# Side-chain swaps in a minibinder against an NtrC family response regulator

The binder covered a largely helical surface of its target, a DNA-binding NtrC family response regulator from Hyphomicrobiales. This surface mixed nonpolar side chains with polar and charged ones, and the 90-residue minibinder met it with its second and third helices. Every structure and every verdict on binding below came from computation, and none was measured.

Target sequence: MAPFRVLILEDDAILALDLATIVCCWTDADVTSCRSVAQARRALSGGFDFALLDVDVQDGKSYEFARSLKDRSLPFAFVSGSDADDAPDELRDAAFISKPYDQRAIERLVAANAGARRHP

Starting binder: SPTLAEQMAEILDDAKAEEPNDPKIRKLLDRQKTDLTQILEDIEDSDDDKKDETLSRIIAFNRSQAQMTGNPVFDRVADRVQAIKDALNQ

Predicted starting complex, target first:
């Protein structure tokens, strides 16, 4: 079975490590951490099953990147200190976890998306 | 005298050696080694306040990992990082 592949977009290196370890602790996942939208766009060619996105990163907001994930039918959630209601209308139905986040909220979100991947 | 990154790498290598049969814990320690040594290399020339803040965050992260995993190896990593932080402030 191919590993569950998760993209993390977070420019705080210790928070990125924290998110990656939560994901790796509860799933046998491969995690790629990116610190900018530009880096995340380059990483997409590697293929992913799920993404965790901060809204505000060093090269701007991730909303247009999130739209590109939605266009590819790649599930994602925001993990951010930004207000969920500030998202463009087409992204307001996306899952959103406020910082500071509860570790178990991240676990449940990742587990739900890992289970969905195994449908057929 | 070893750099902060070199001291961190040694701490994490020692911690990994304590867990020869736990692949999940070993994977987490490997990720820490890659990420934390890079973070500490990036701030090696920073002032002591920045180093102290970063070491405090690394300690808190490892305390959280001990709690999340139930494995006390992460508390032992945090204790050794606390010793580095204490030495920085002397």
């Amino acid at each position: 079975m191919a590993p569950f592949r998760v993209l993390i977009l977070e420019d705080d290196a210790i928070l990125a490590l924290d998110l990656a370890t939560i994901v790796c602790c509860w799933t046998d996942a491969d995690v790629t951490s990116c610190r900018s939208v530009a880096q995340a766009r380059r990483a997409l060619s590697g293929g992913f099953d799920f993404a965790l996105l901060d809204v505000d990163v060093q090269d701007g907001k991730s909303y247009e990147f999130a739209r590109s994930l939605k266009d590819r039918s790649l599930p994602f959630a925001f993990v951010s200190g930004s207000d969920a209601d500030d998202a463009p209308d087409e992204l307001r139905d996306a899952a959103f976890i406020s910082k500071p986040y509860d570790q178990r909220a991240i676990e449940r979100l990742v587990a739900a998306n890992a289970g969905a991947r195994r449908h057929p | 005298s070893p750099t902060l990154a070199e001291q961190m790498a040694e701490i994490l290598d020692d911690a990994k050696a304590e867990e020869p049969n736990d692949p999940k814990i070993r994977k987490l320690l490997d990720r820490q080694k890659t990420d934390l040594t890079q973070i500490l290399e990036d701030i090696e020339d920073s002032d002591d306040d920045k180093k102290d803040e970063t070491l405090s965050r690394i300690i808190a992260f490892n305390r959280s990992q001990a709690q999340m995993t139930g494995n006390p190896v992460f508390d032992r990593v945090a204790d050794r990082v606390q010793a580095i932080k204490d030495a920085l402030n002397q």

Each variant carried one swap and was compared with the parent sequence, meaning the best design up to that point. All swaps were made in the binder, and residues on the other side of the interface are marked as the target's.

## 1. p.Arg57Val

Binder Arg57, on helix 3, formed a salt bridge with target Asp12 and lay against target Ile14. The swap to valine was predicted to be severely damaging. Valine still touched Ile14, but the bridge disappeared, and binder Leu28, Gln65 and Met68 also lost contacts. A short, neutral side chain cannot pair with a carboxylate, which probably explained much of the loss.

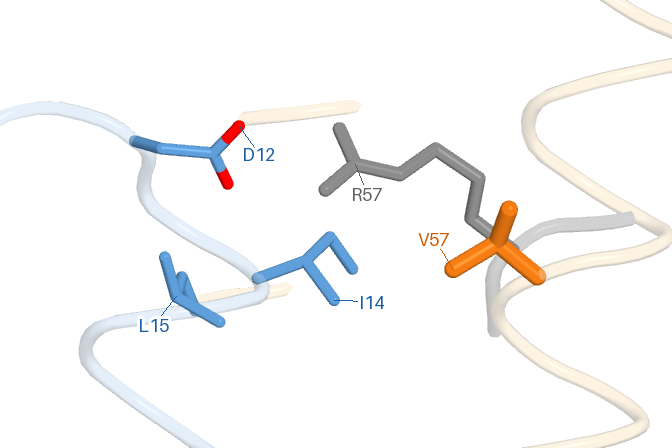
The p.Arg57Val swap near target Asp12, Ile14 and Leu15, with the old side chain gray, the new one orange and target residues blue. Here and below, any dashes link polar atoms that lie close in one sampled model; the text follows the consensus of the predictions, so the two can differ.

## 2. p.Lys24Arg

On helix 2, binder Lys24 rested on target Cys25 and hydrogen-bonded to its backbone. Arginine was predicted to be tolerated, with no real change. It kept both interactions, as might be expected of another long, positive hydrogen-bond donor. The parent sequence retained lysine.

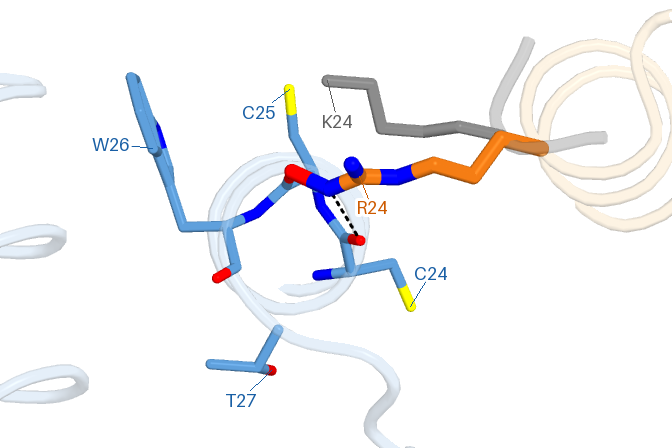
The p.Lys24Arg swap beside target Cys24, Cys25 and Trp26.

## 3. p.Ile58Phe

Binder Ile58, on helix 3, only grazed target Ile14. Placing phenylalanine here was predicted to be damaging. The ring made fuller contact with Ile14, while binder Gln65 traded its hydrogen bond to target Thr21 for simple packing. The extra bulk may have disturbed the seating of the helix, although the contacts did not settle this.

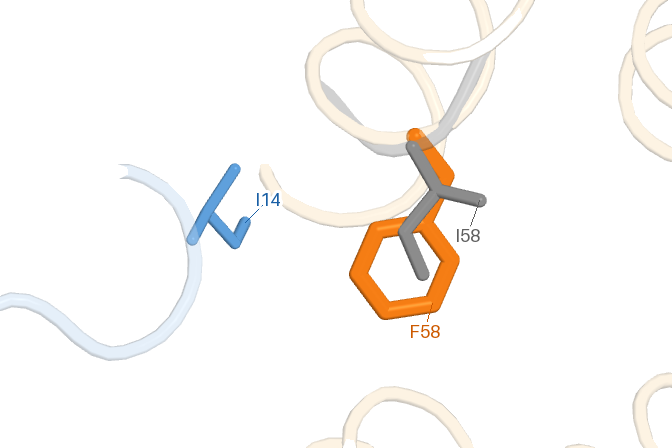
The p.Ile58Phe swap next to target Ile14.

## 4. p.Arg31His

From helix 2, binder Arg31 stretched across target Leu17 and Ala20. Histidine in its place was predicted to be damaging. It merely brushed target Leu17 and Cys24, suggesting that a compact ring could not cover the surface reached by arginine's long, flexible chain.

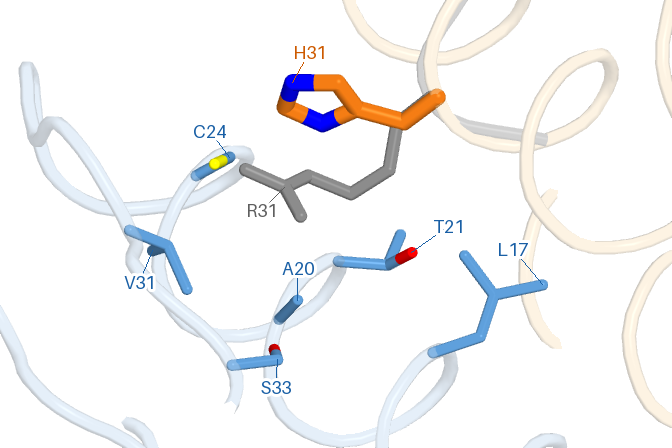
The p.Arg31His swap with target Leu17, Ala20, Thr21 and Cys24.

## 5. p.Leu36Lys

Binder Leu36, also on helix 2, made a nonpolar contact with target Leu17. The lysine swap was predicted to be highly damaging. No reliable pose emerged, so there were no new contacts to interpret. One plausible cause was the cost of burying a charge where leucine had met leucine.

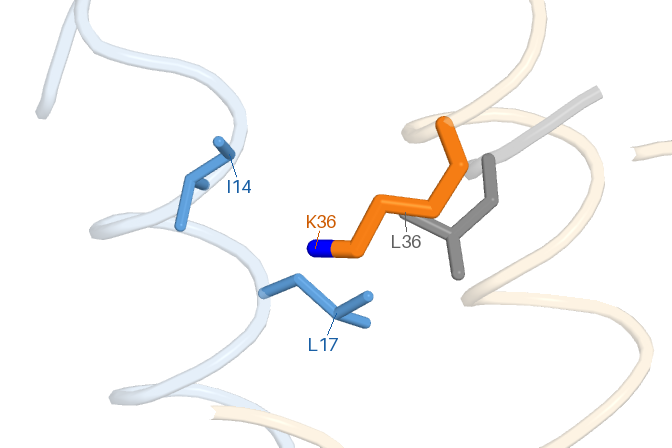
The p.Leu36Lys swap near target Ile14 and Leu17.

## 6. p.Asp35Arg

The neighboring binder residue, Asp35, also leaned on target Leu17. Reversing its charge was predicted to be strongly damaging. Arginine kept that contact, but binder Arg31 lost its own with Leu17, and binder Gln65 and Met68 gave up contacts too. A larger, positive side chain one turn from Arg31 may have crowded or repelled it.

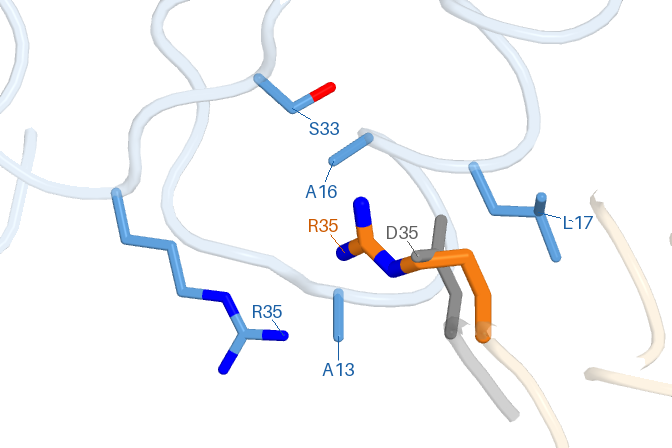
The p.Asp35Arg swap among target Ala13, Ala16, Leu17, Ser33 and Arg35.

## 7. p.Arg57Met

This variant put methionine in place of binder Arg57, the partner of target Asp12 and Ile14. Like valine, it was predicted to be severely damaging. Contact with Ile14 survived and the salt bridge did not. Since a longer neutral chain was no remedy, the positive charge appeared to be what mattered.

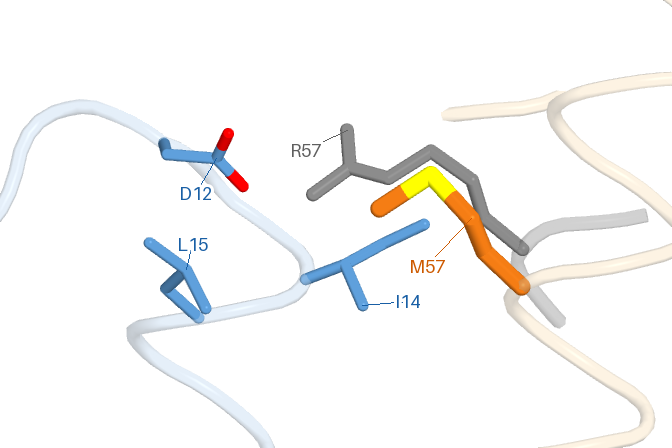
The p.Arg57Met swap facing target Asp12, Ile14 and Leu15.

## 8. p.Leu28Ile

Binder Leu28, on helix 2, sat against target Thr21. Its isomer isoleucine was predicted to be advantageous, and this variant became the parent sequence.

Ile28 touched target Cys25 as well as Thr21, and binder Arg31 now reached target Cys24. In exchange, binder Lys24 stopped packing on Cys25, binder Phe61 left Thr21, and binder Gln65 lost its hydrogen bond there. Branching closer to the backbone probably gave a better fit to this stretch of the target helix.

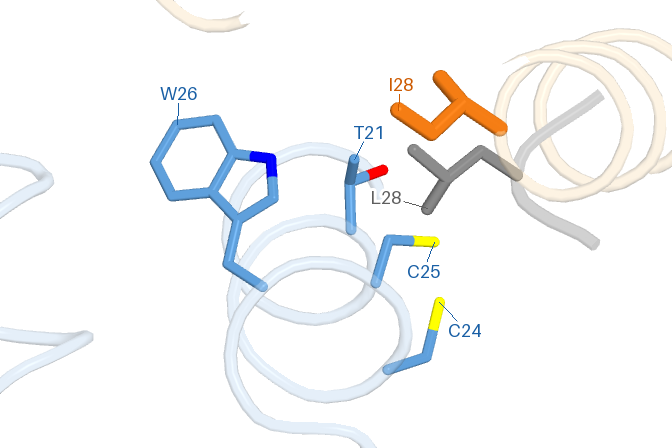
The p.Leu28Ile swap beside target Thr21, Cys24, Cys25 and Trp26.

## 9. p.Lys27Phe

In the new parent sequence, binder Lys27 on helix 2 lay over target Cys24 and Cys25 and hydrogen-bonded to the Cys24 backbone. Phenylalanine was predicted to be very damaging. It covered both cysteines but could not donate the hydrogen bond, and binder Arg31 lost touch with Cys24. Packing alone seemed insufficient at this position.

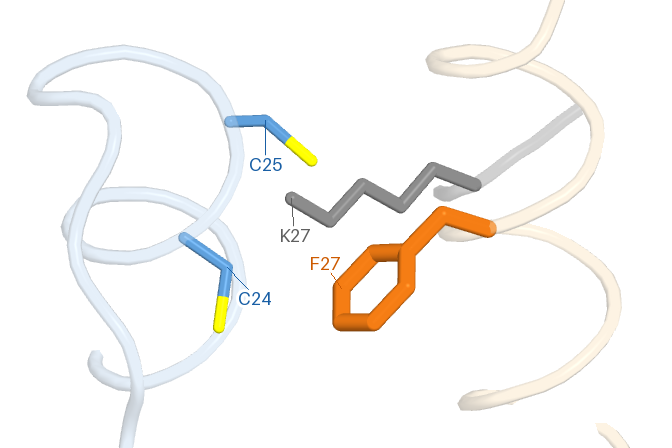
The p.Lys27Phe swap over target Cys24 and Cys25.

## 10. p.Ile39Leu

Further along helix 2, binder Ile39 contacted target Ala13 and Ile14. The change to leucine was predicted to be tolerated, leaving the design about level. Leucine met the same residues, while gains and losses elsewhere apparently balanced. This nonpolar spot seemed indifferent to the branch point, and Ile39 stayed.

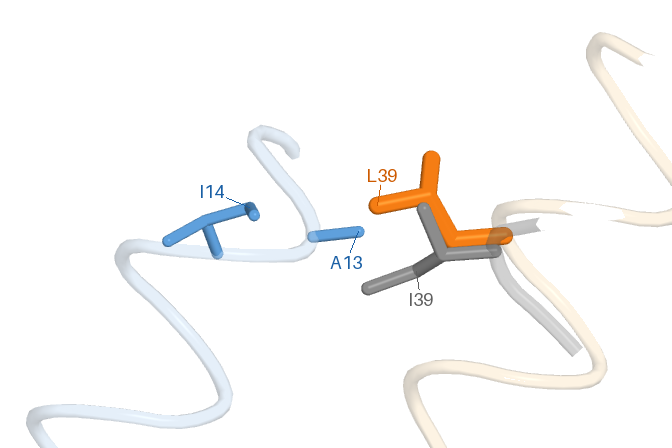
The p.Ile39Leu swap against target Ala13 and Ile14.

## 11. p.Phe61Thr

The ring of binder Phe61, on helix 3, rested on target Leu17 and Asp18. Reducing it to threonine was predicted to be damaging. Threonine scarcely reached target Ile14 and Asp18, and the binder shifted. Binder Lys27 and Arg31 found backbone hydrogen bonds at target Ala29 and Val31, but helix 2 lost packing on the target cysteines. The ring had probably helped hold the binder in position.

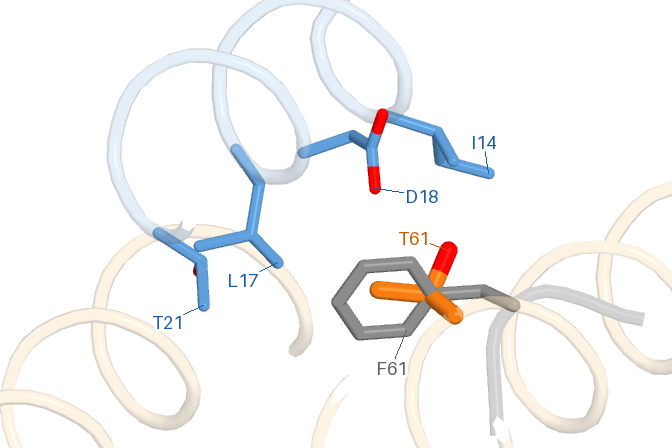
The p.Phe61Thr swap with target Ile14, Leu17, Asp18 and Thr21.

## 12. p.Ile28Met

Here methionine replaced binder Ile28, which touched target Thr21 and Cys25. This swap was predicted to be damaging. Methionine had the same partners, so the contacts did not explain the result. A flexible, unbranched chain may have fitted less snugly than isoleucine.

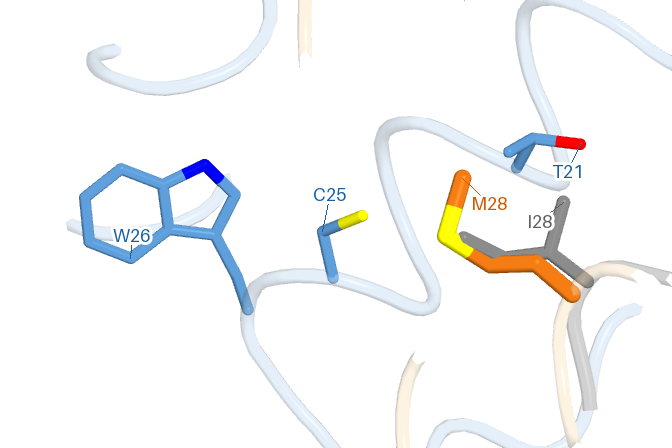
The p.Ile28Met swap near target Thr21, Cys25 and Trp26.

## 13. p.Lys24Glu

Binder Lys24 lay against target Trp26 in the current parent sequence. A glutamate here was predicted to be severely damaging. It left Trp26 and made only glancing contact with target Cys24 and Cys25. Together with the earlier tolerance of arginine, this suggested a need for length and positive charge. The end of the target helix, with exposed carbonyls and target Asp28 nearby, would be expected to disfavor an acid.

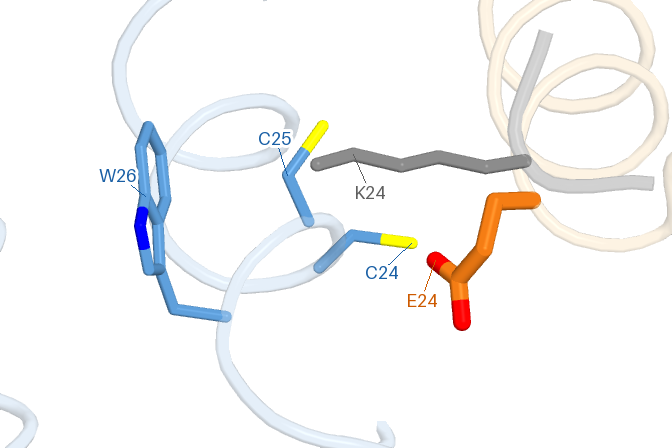
The p.Lys24Glu swap beside target Cys24, Cys25 and Trp26.

## 14. p.Arg31Trp

Binder Arg31, now spanning target Leu17, Ala20 and Cys24, was exchanged for tryptophan. The variant was predicted to be damaging. Tryptophan kept Ala20 and Cys24 but missed Leu17, and binder Ile28 lost target Cys25. As with histidine, a rigid ring seemed unable to follow the surface as arginine had.

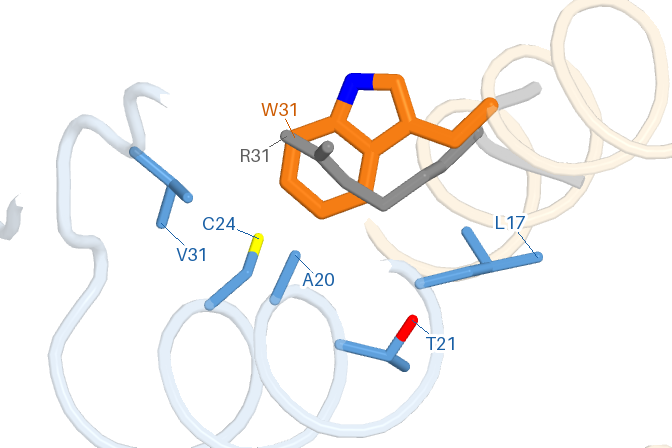
The p.Arg31Trp swap with target Leu17, Ala20, Thr21 and Cys24.

## 15. p.Ser64Lys

On helix 3, binder Ser64 hydrogen-bonded to target Gln103. Lengthening it to lysine was predicted to be advantageous, and the swap joined p.Leu28Ile in the parent sequence.

Lys64 gave up that bond and formed a salt bridge with target Asp18. Around it, binder Phe61 regained target Thr21, binder Gln65 hydrogen-bonded to target Trp26, and binder Met68 packed against Gln103. Pairing with an acid beyond serine's reach was the likeliest source of the gain.

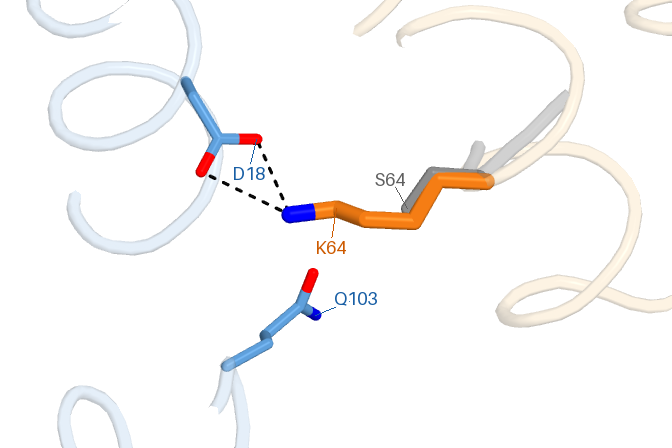
The p.Ser64Lys swap with target Asp18 and Gln103.

## 16. p.Gln65His

The adjacent binder residue, Gln65, held the hydrogen bond to target Trp26. For histidine at this position, the effect was predicted to be damaging. It bonded to target Asp18 instead and touched target Thr21, while binder Met68 lost target Arg104. The new bond may have been poor compensation, since binder Lys64 already served Asp18 in the parent sequence.

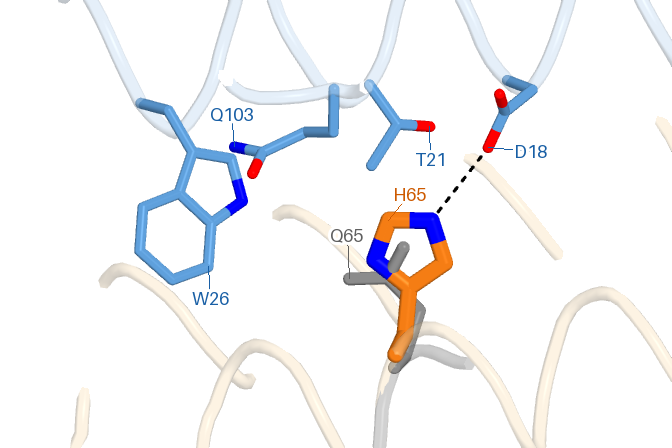
The p.Gln65His swap among target Asp18, Thr21, Trp26 and Gln103.

## What the target asked of a binder

The best design carried p.Leu28Ile and p.Ser64Lys. It was predicted to bind better than the starting design, and its interface was modelled with confidence.

Final binder: SPTLAEQMAEILDDAKAEEPNDPKIRKILDRQKTDLTQILEDIEDSDDDKKDETLSRIIAFNRKQAQMTGNPVFDRVADRVQAIKDALNQ

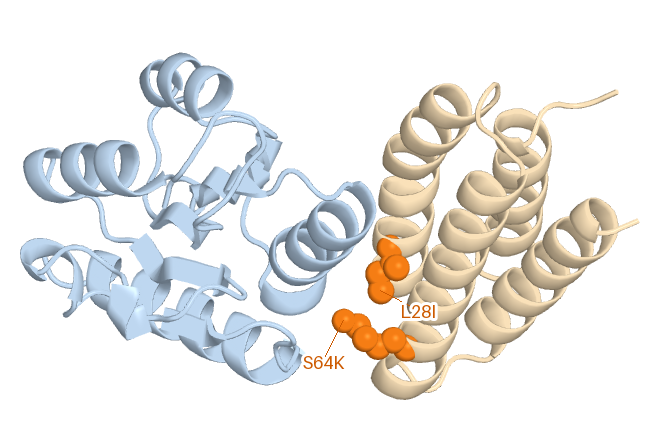
The final complex, with the target pale blue, the binder pale orange and the side chains that differ from the start as orange spheres.

The predictions favored long, positive binder side chains facing the target's acids and backbone carbonyls. Arg57 paired with target Asp12, and Lys64 with target Asp18. Lys27 bonded to the backbone of target Cys24 and, in the final model, bridged to target Asp28. Binder position 24, beside target Trp26, accepted lysine or arginine.

Between these polar anchors, the predictions favored closely fitted packing. Binder Leu36, Phe61 and the flexible chain of Arg31 covered target Leu17, where Asp35 also fared far better than arginine. Isoleucine suited binder position 28, over target Thr21 and Cys25, better than leucine or methionine, while position 39 took isoleucine or leucine. Binder Gln65 supplied a hydrogen bond to target Trp26, which the untested Met68 and Thr69 also touched.

The changes to avoid, by these predictions, were nonpolar residues at binder positions 27 and 57, an acid at 24, and positive charges at 35 and 36. Rings at 31, 58 and 65 and a small residue at 61 were also disfavored. Keeping or adding a contact was not enough when the swap sacrificed a charge pair or upset the fit of its neighbors.